# Fitting a minibinder to a RanBP2-type domain-containing protein

How can a small protein cover a surface where greasy side chains lie among charged ones? Burying nonpolar groups is generally favorable, whereas taking water away from a charge is costly unless a partner replaces it. The target here, a RanBP2-type domain-containing protein from Gammaproteobacteria, poses this problem across its helices, strands and loops.

Target sequence: MDNWFNLYRASHSLEAHALKGALEVEGIPVRLSGEGLAGAVGELPVDLLQVTLLVREQDRSRAGRVIERYQQRQGNGWLCGQCGEENEANFEICWRCRHDPHDA

Starting binder, a helical design of 84 residues: PRRLIEAYYEAFLRILAAVVPEGEREALQRRFDASVRRIEREARSAKEVKRMMLNALREVFPDGSRRDLALVLEVGEARLRRRQ

This is the structural model for those sequences.
Amino acid sequence: MDNWFNLYRASHSLEAHALKGALEVEGIPVRLSGEGLAGAVGELPVDLLQVTLLVREQDRSRAGRVIERYQQRQGNGWLCGQCGEENEANFEICWRCRHDPHDA
Amino acid sequence: PRRLIEAYYEAFLRILAAVVPEGEREALQRRFDASVRRIEREARSAKEVKRMMLNALREVFPDGSRRDLALVLEVGEARLRRRQ
């Protein structure tokens, strides 16, 4: 009855915990697999640490929609007109040079 | 704007507790706290809060990816909406 399914494989701990936070906001419990020895992450990683997010079967559909929004963000950014840097859709200013593309 | 700042702060603290070693966590939190106080003092709109919070996160996680920081900001916004 309580089966945990692989939802998404994060590239590293920061991505995993940010996605876990997003899922928890939706009321979805999340377990992480592959992170047990990496509790001190925050140093420069010497290994490729990948962390799998697991959710219960009943939450797979809702959790899948959260992951889809996250993945869609990857293609939905903008280029800074001042420095050429790629920016995420929800950045109000360029994250590199701080140029405001709208108010400036 | 204060509620948005609080939502971002809560999102950051959860992530910091999970990914940063306990010995480094306090120093990073102090730096982030200083940035949050400046944001509370200076930001006049939700846009300015978002701008300044992105800068604060970059200072704390200089090696953090653009996508990761965007997701942290989204979590904070989602927390605010859920409280409504």

All complexes described here are computer models, so both structures and binding outcomes are predicted rather than measured. Each step makes one change to the binder and compares the result with the current lead, the best design so far.

## The aromatic patch and the loop after binder helix 1

Problem: Categorise L54P, in helix 3, as affinity-enhancing, affinity-reducing or affinity-neutral.

Solution: It is predicted to be affinity-reducing, so L54 stays. Leucine rests against target F91 and W95, while proline reaches only F91, and binder K47 loses its packing with target E92. Proline also lacks the backbone NH that a helix uses for hydrogen bonding, so it may cost both coverage and helix stability.

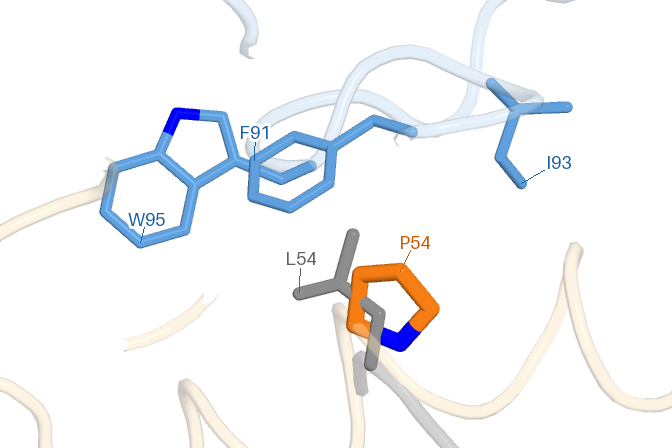
L54P beside target F91, I93 and W95, with the old side chain gray, the new one orange and target residues blue. Each close-up shows one of several predicted models, with close polar atoms joined by dashes; the text counts only contacts that most of the models share.

Problem: Does P21V, in the loop after helix 1, reduce the binder's affinity for the target?

Solution: No, predicted affinity seems steady, and P21 stays. Proline only grazes target V41 and G42, and valine only grazes target G39. With so little contact either way, the interface probably has little at stake.

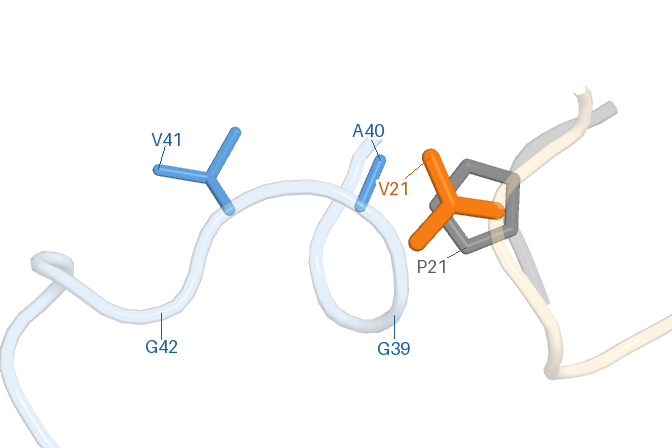
P21V near target G39, A40, V41 and G42.

Problem: Could you say whether V19F, in the same loop, is likely to hurt the interaction?

Solution: No, it is predicted to help, and V19F joins the current lead. Valine touches target S13 and H17, and the larger ring adds L14. Binder L69 also reaches target L14, and binder R67 and D68 gain contacts with target Y70, although contacts with target H12, A18 and W95 are lost. The benefit in this lead may come from the ring or from these wider adjustments.

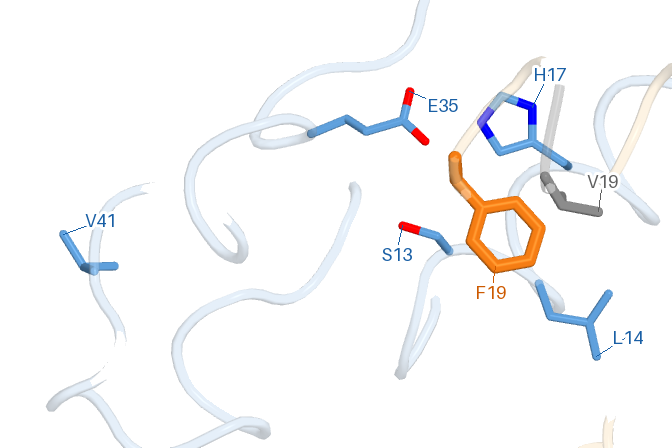
V19F with target S13, L14 and H17.

## The charged residues of binder helix 4

Problem: The R66K variant and the current lead bind the target about equally. True or false?

Solution: False; the variant is predicted to bind worse, so R66 stays. Arginine forms salt bridges with target E86 and E88 and lies against F91. Lysine pairs with target E85 instead, hydrogen-bonds to the E86 backbone and touches F91 and W95. The charge is unchanged, but arginine's broad guanidinium group may span neighboring acids better than lysine's compact amine.

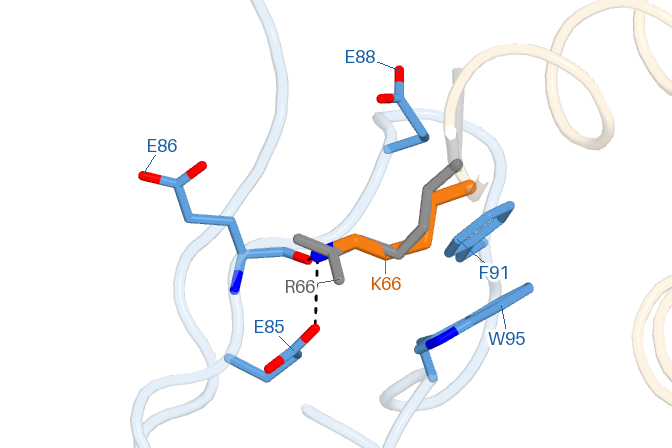
R66K among target E85, E86, E88, F91 and W95.

Problem: Is E74Y affinity-enhancing, affinity-reducing or affinity-neutral?

Solution: It is strongly affinity-reducing in the model, and E74 stays. Glutamate makes a salt bridge with target R73 and a hydrogen bond with target N90. Tyrosine trades both for packing against target A22 and R73, and the binder shifts on the target. The polar links probably help set its position.

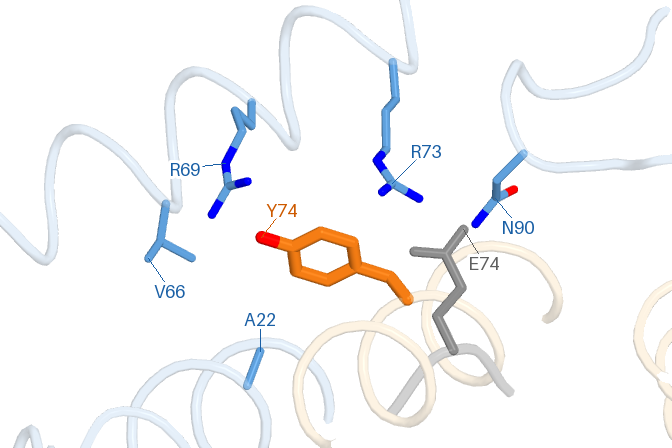
E74Y with target A22, R73 and N90.

Problem: Does D68F reduce the binder's affinity?

Solution: Yes, predicted affinity falls sharply, so D68 stays. Aspartate sits close to the like charge of target E15, yet it also hydrogen-bonds to target Y70. The phenylalanine variant cannot be placed reliably, leaving its contacts unknown. A bulky ring unable to make that bond may fit this polar spot poorly.

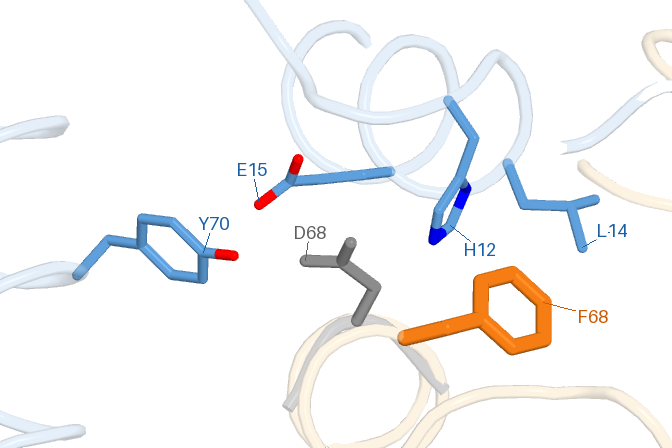
D68F with target H12, L14, E15 and Y70.

Problem: Would you expect R67S to hurt the interaction?

Solution: Yes, the prediction is that it hurts, and R67 stays. Arginine lies along target Y70 and Q74 and hydrogen-bonds to both. Serine merely brushes target Q74 and E88. Although it too can form hydrogen bonds, it is probably too short to replace these.

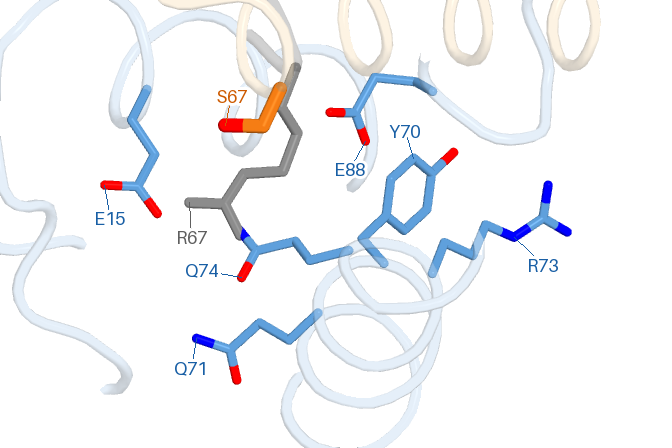
R67S with target E15, Y70, Q74 and E88.

Problem: The R82Y variant binds about as well as the current lead. True or false?

Solution: False; its computed binding is far worse, so R82 stays. Both side chains touch target V25, but only arginine hydrogen-bonds to its backbone. Elsewhere, binder F19, L69 and V72 lose contacts while L54 and D68 gain some. The lost bond may help secure this end of the helix.

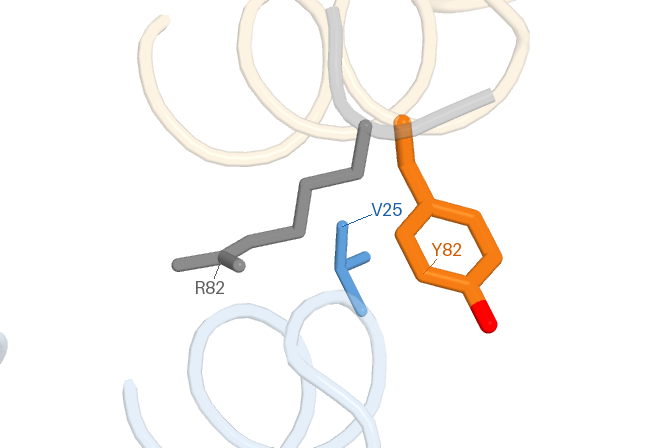
R82Y beside target V25, with the old binder laid onto the new pose.

Problem: Categorise R82W as affinity-enhancing, affinity-reducing or affinity-neutral.

Solution: It is predicted to be strongly affinity-reducing and is set aside. No trustworthy arrangement of the complex emerges, so there are no new contacts to inspect. A rigid indole may be unable to reach the backbone of target V25 as flexible arginine does.

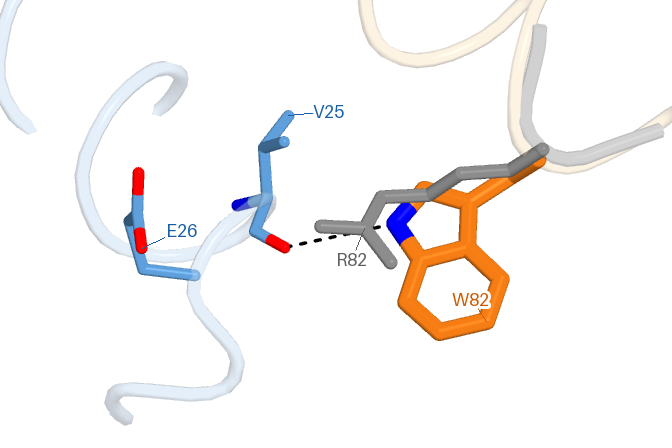
R82W near target V25 and E26.

## Binder helix 3 and the flanks of the site

Problem: Does R51V, in helix 3, reduce the binder's affinity?

Solution: No, modelled affinity increases, and R51V enters the current lead. Arginine contacts target I93, W95 and R98 and bonds to the W95 backbone, but brings its positive charge near that of R98. Valine gives up the bond, keeps the packing and adds target F91, while binder K50 and L54 gain contacts nearby. Less repulsion and a better nonpolar fit plausibly both contribute.

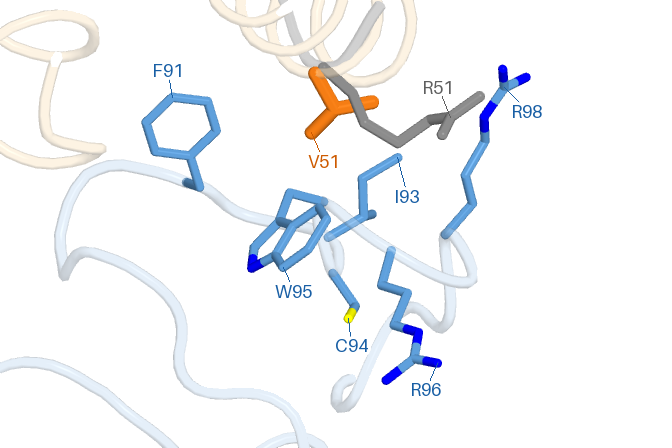
R51V with target F91, I93, W95 and R98.

Problem: Could you say whether F19V, which restores the starting loop residue, is likely to hurt the interaction?

Solution: No, the predicted interaction stays about the same, and the lead keeps F19. Valine retains target S13 and H17 but loses L14. The ring's earlier advantage is not apparent with V51 present, which suggests that its value depends on the rest of the binder.

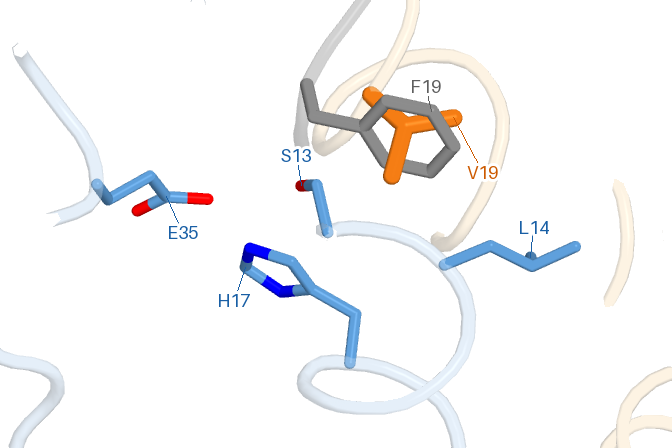
F19V with target S13, L14 and H17.

Problem: With V51 in place, R82Y in helix 4 leaves binding about equal to that of the current lead. True or false?

Solution: False; the variant is predicted to bind worse, and R82 stays. Tyrosine again touches target V25 without bonding to its backbone, and binder R67 loses its hold on target Y70. A setback in both backgrounds strengthens the inference that the backbone bond matters.

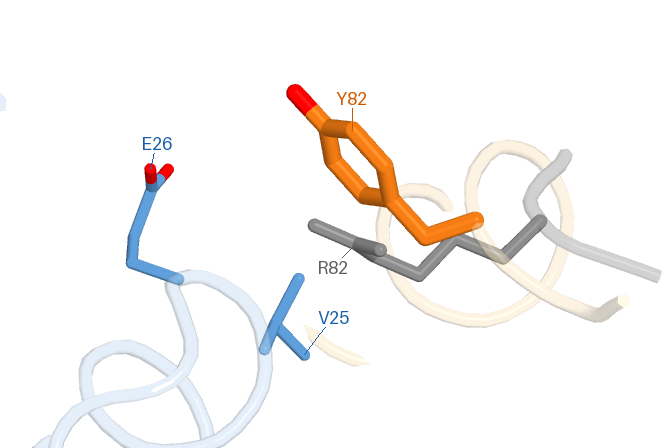
R82Y near target V25 and E26.

Problem: Is L54F, in helix 3, affinity-enhancing, affinity-reducing or affinity-neutral?

Solution: It is computed to be affinity-enhancing, and L54F is carried forward. Phenylalanine meets target F91 and W95 just as leucine does, and binder N55 now packs against W95 too, although binder V51 parts from target R98 and binder L69 from target L14. A broad ring probably covers the aromatic pair better, consistent with the poorer result for proline, which reaches only F91.

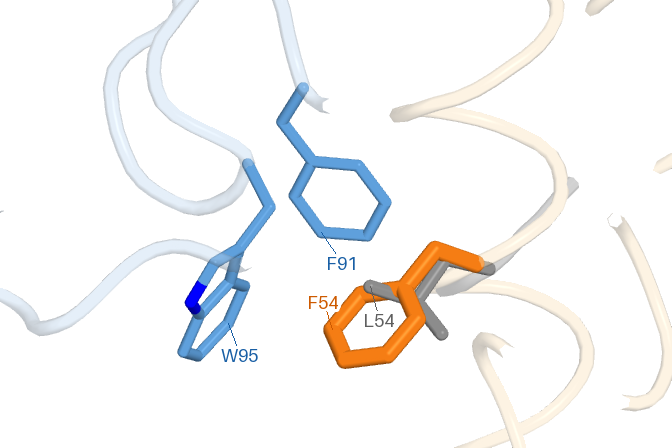
L54F against target F91 and W95.

## The rim of the interface

Problem: Does F19T, in the loop after helix 1, reduce the binder's affinity?

Solution: No, affinity seems steady in the model, and F19 stays. Threonine, similar in shape to valine but polar, keeps target S13 and H17 and loses L14. The ring's extra reach again appears dispensable.

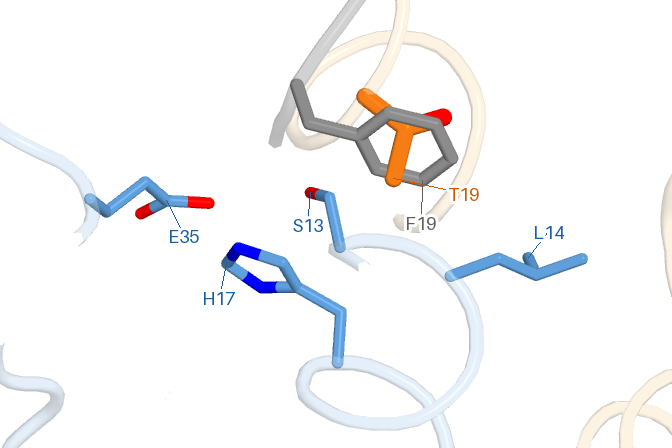
F19T with target S13, L14 and H17.

Problem: Would you expect E48I, in helix 3, to hurt the interaction?

Solution: No, the interaction is expected to stay much the same, and E48 remains. Glutamate rests on target I93, whereas isoleucine only skims target I93 and R98, and binder V51 loses target F91. A greasier side chain presumably earns little unless it settles against a partner.

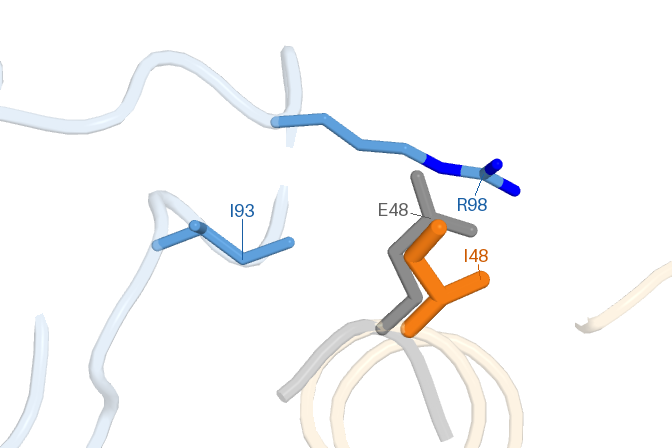
E48I near target I93 and R98.

Problem: The variant with F61Y, in the loop before helix 4, binds about as well as the current lead. True or false?

Solution: False; its predicted binding is worse, so F61 stays. Phenylalanine scarcely reaches target L14 and tyrosine has no lasting target contact, so direct contacts do not explain the result. Binder I15, L71 and V72 lose packing while D68 and L69 gain some, suggesting that the added hydroxyl may disturb how the helices sit.

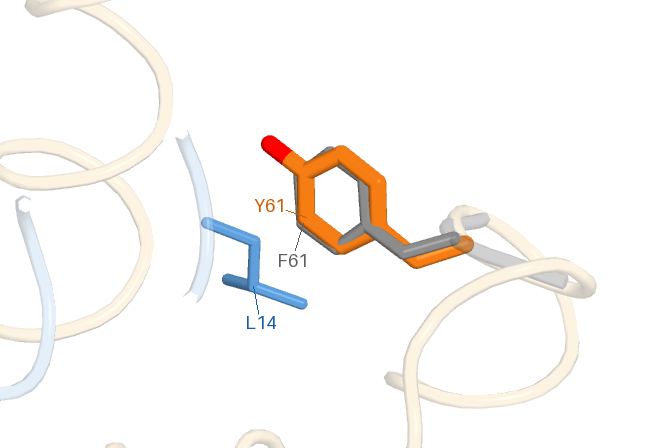
F61Y near target L14.

Problem: Categorise L69I, in helix 4, as affinity-enhancing, affinity-reducing or affinity-neutral.

Solution: It is predicted to be affinity-neutral, and L69 stays. Leucine makes only glancing contact with target L14. Isoleucine packs against it, as does binder D68 in this variant, but the closer contact apparently adds too little to matter.

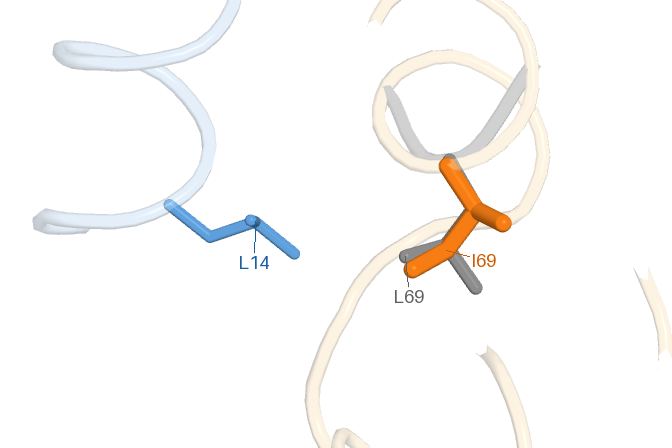
L69I beside target L14.

Problem: Does R58A, in helix 3, reduce the binder's affinity?

Solution: No, computed affinity seems unchanged, and R58 stays. Arginine leans on target W95, while alanine makes no consistent contact with the target. Either that packing contributes little, or a new salt bridge between binder K50 and target E92 offsets its loss.

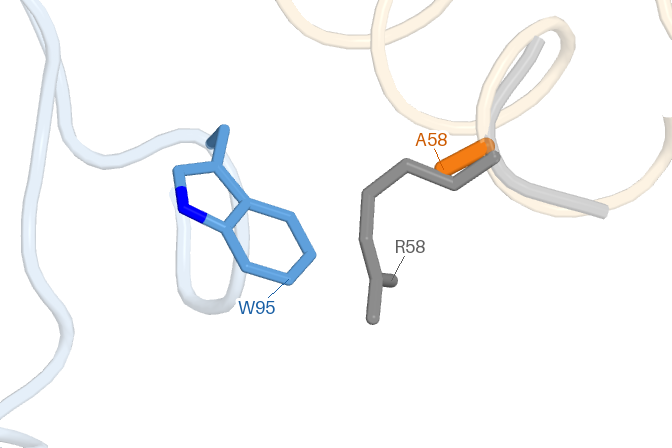
R58A near target W95.

## The whole interface

The best design overall carries V19F, R51V and L54F, and is predicted to bind far better than the start, with a confidently modelled interface.

Its sequence: PRRLIEAYYEAFLRILAAFVPEGEREALQRRFDASVRRIEREARSAKEVKVMMFNALREVFPDGSRRDLALVLEVGEARLRRRQ

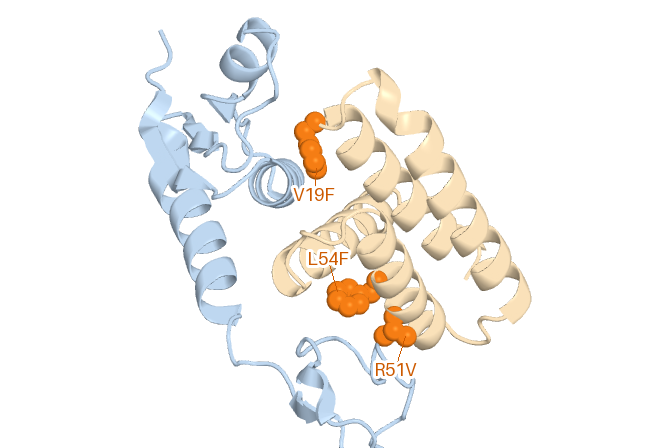
The final complex, with the target pale blue, the binder pale orange and the side chains that differ from the start shown as orange spheres.

On binder helix 3, the predictions favor nonpolar coverage of target F91, I93 and W95. That means a compact valine at position 51 in place of a positive charge beside target R98, and an aromatic ring at 54.

On helix 4, they favor keeping specific polar partners: R66 for the target's acidic stretch of E85, E86 and E88, R67 and D68 for target Y70, E74 for target R73, and R82 for the backbone of target V25. Among these residues, binder L71, V72, V75 and A78 cover nonpolar surface around target A18, A22 and V25, although no step tests them.

The rim allows more freedom. Binder positions 21, 48, 58 and 69 tolerate the replacements tried, and position 19 accepts phenylalanine, valine or threonine in the later leads. The changes to avoid, according to the predictions, are proline at 54, tyrosine at 61, lysine at 66, serine at 67, and aromatic rings in place of the charged side chains at 68, 74 and 82.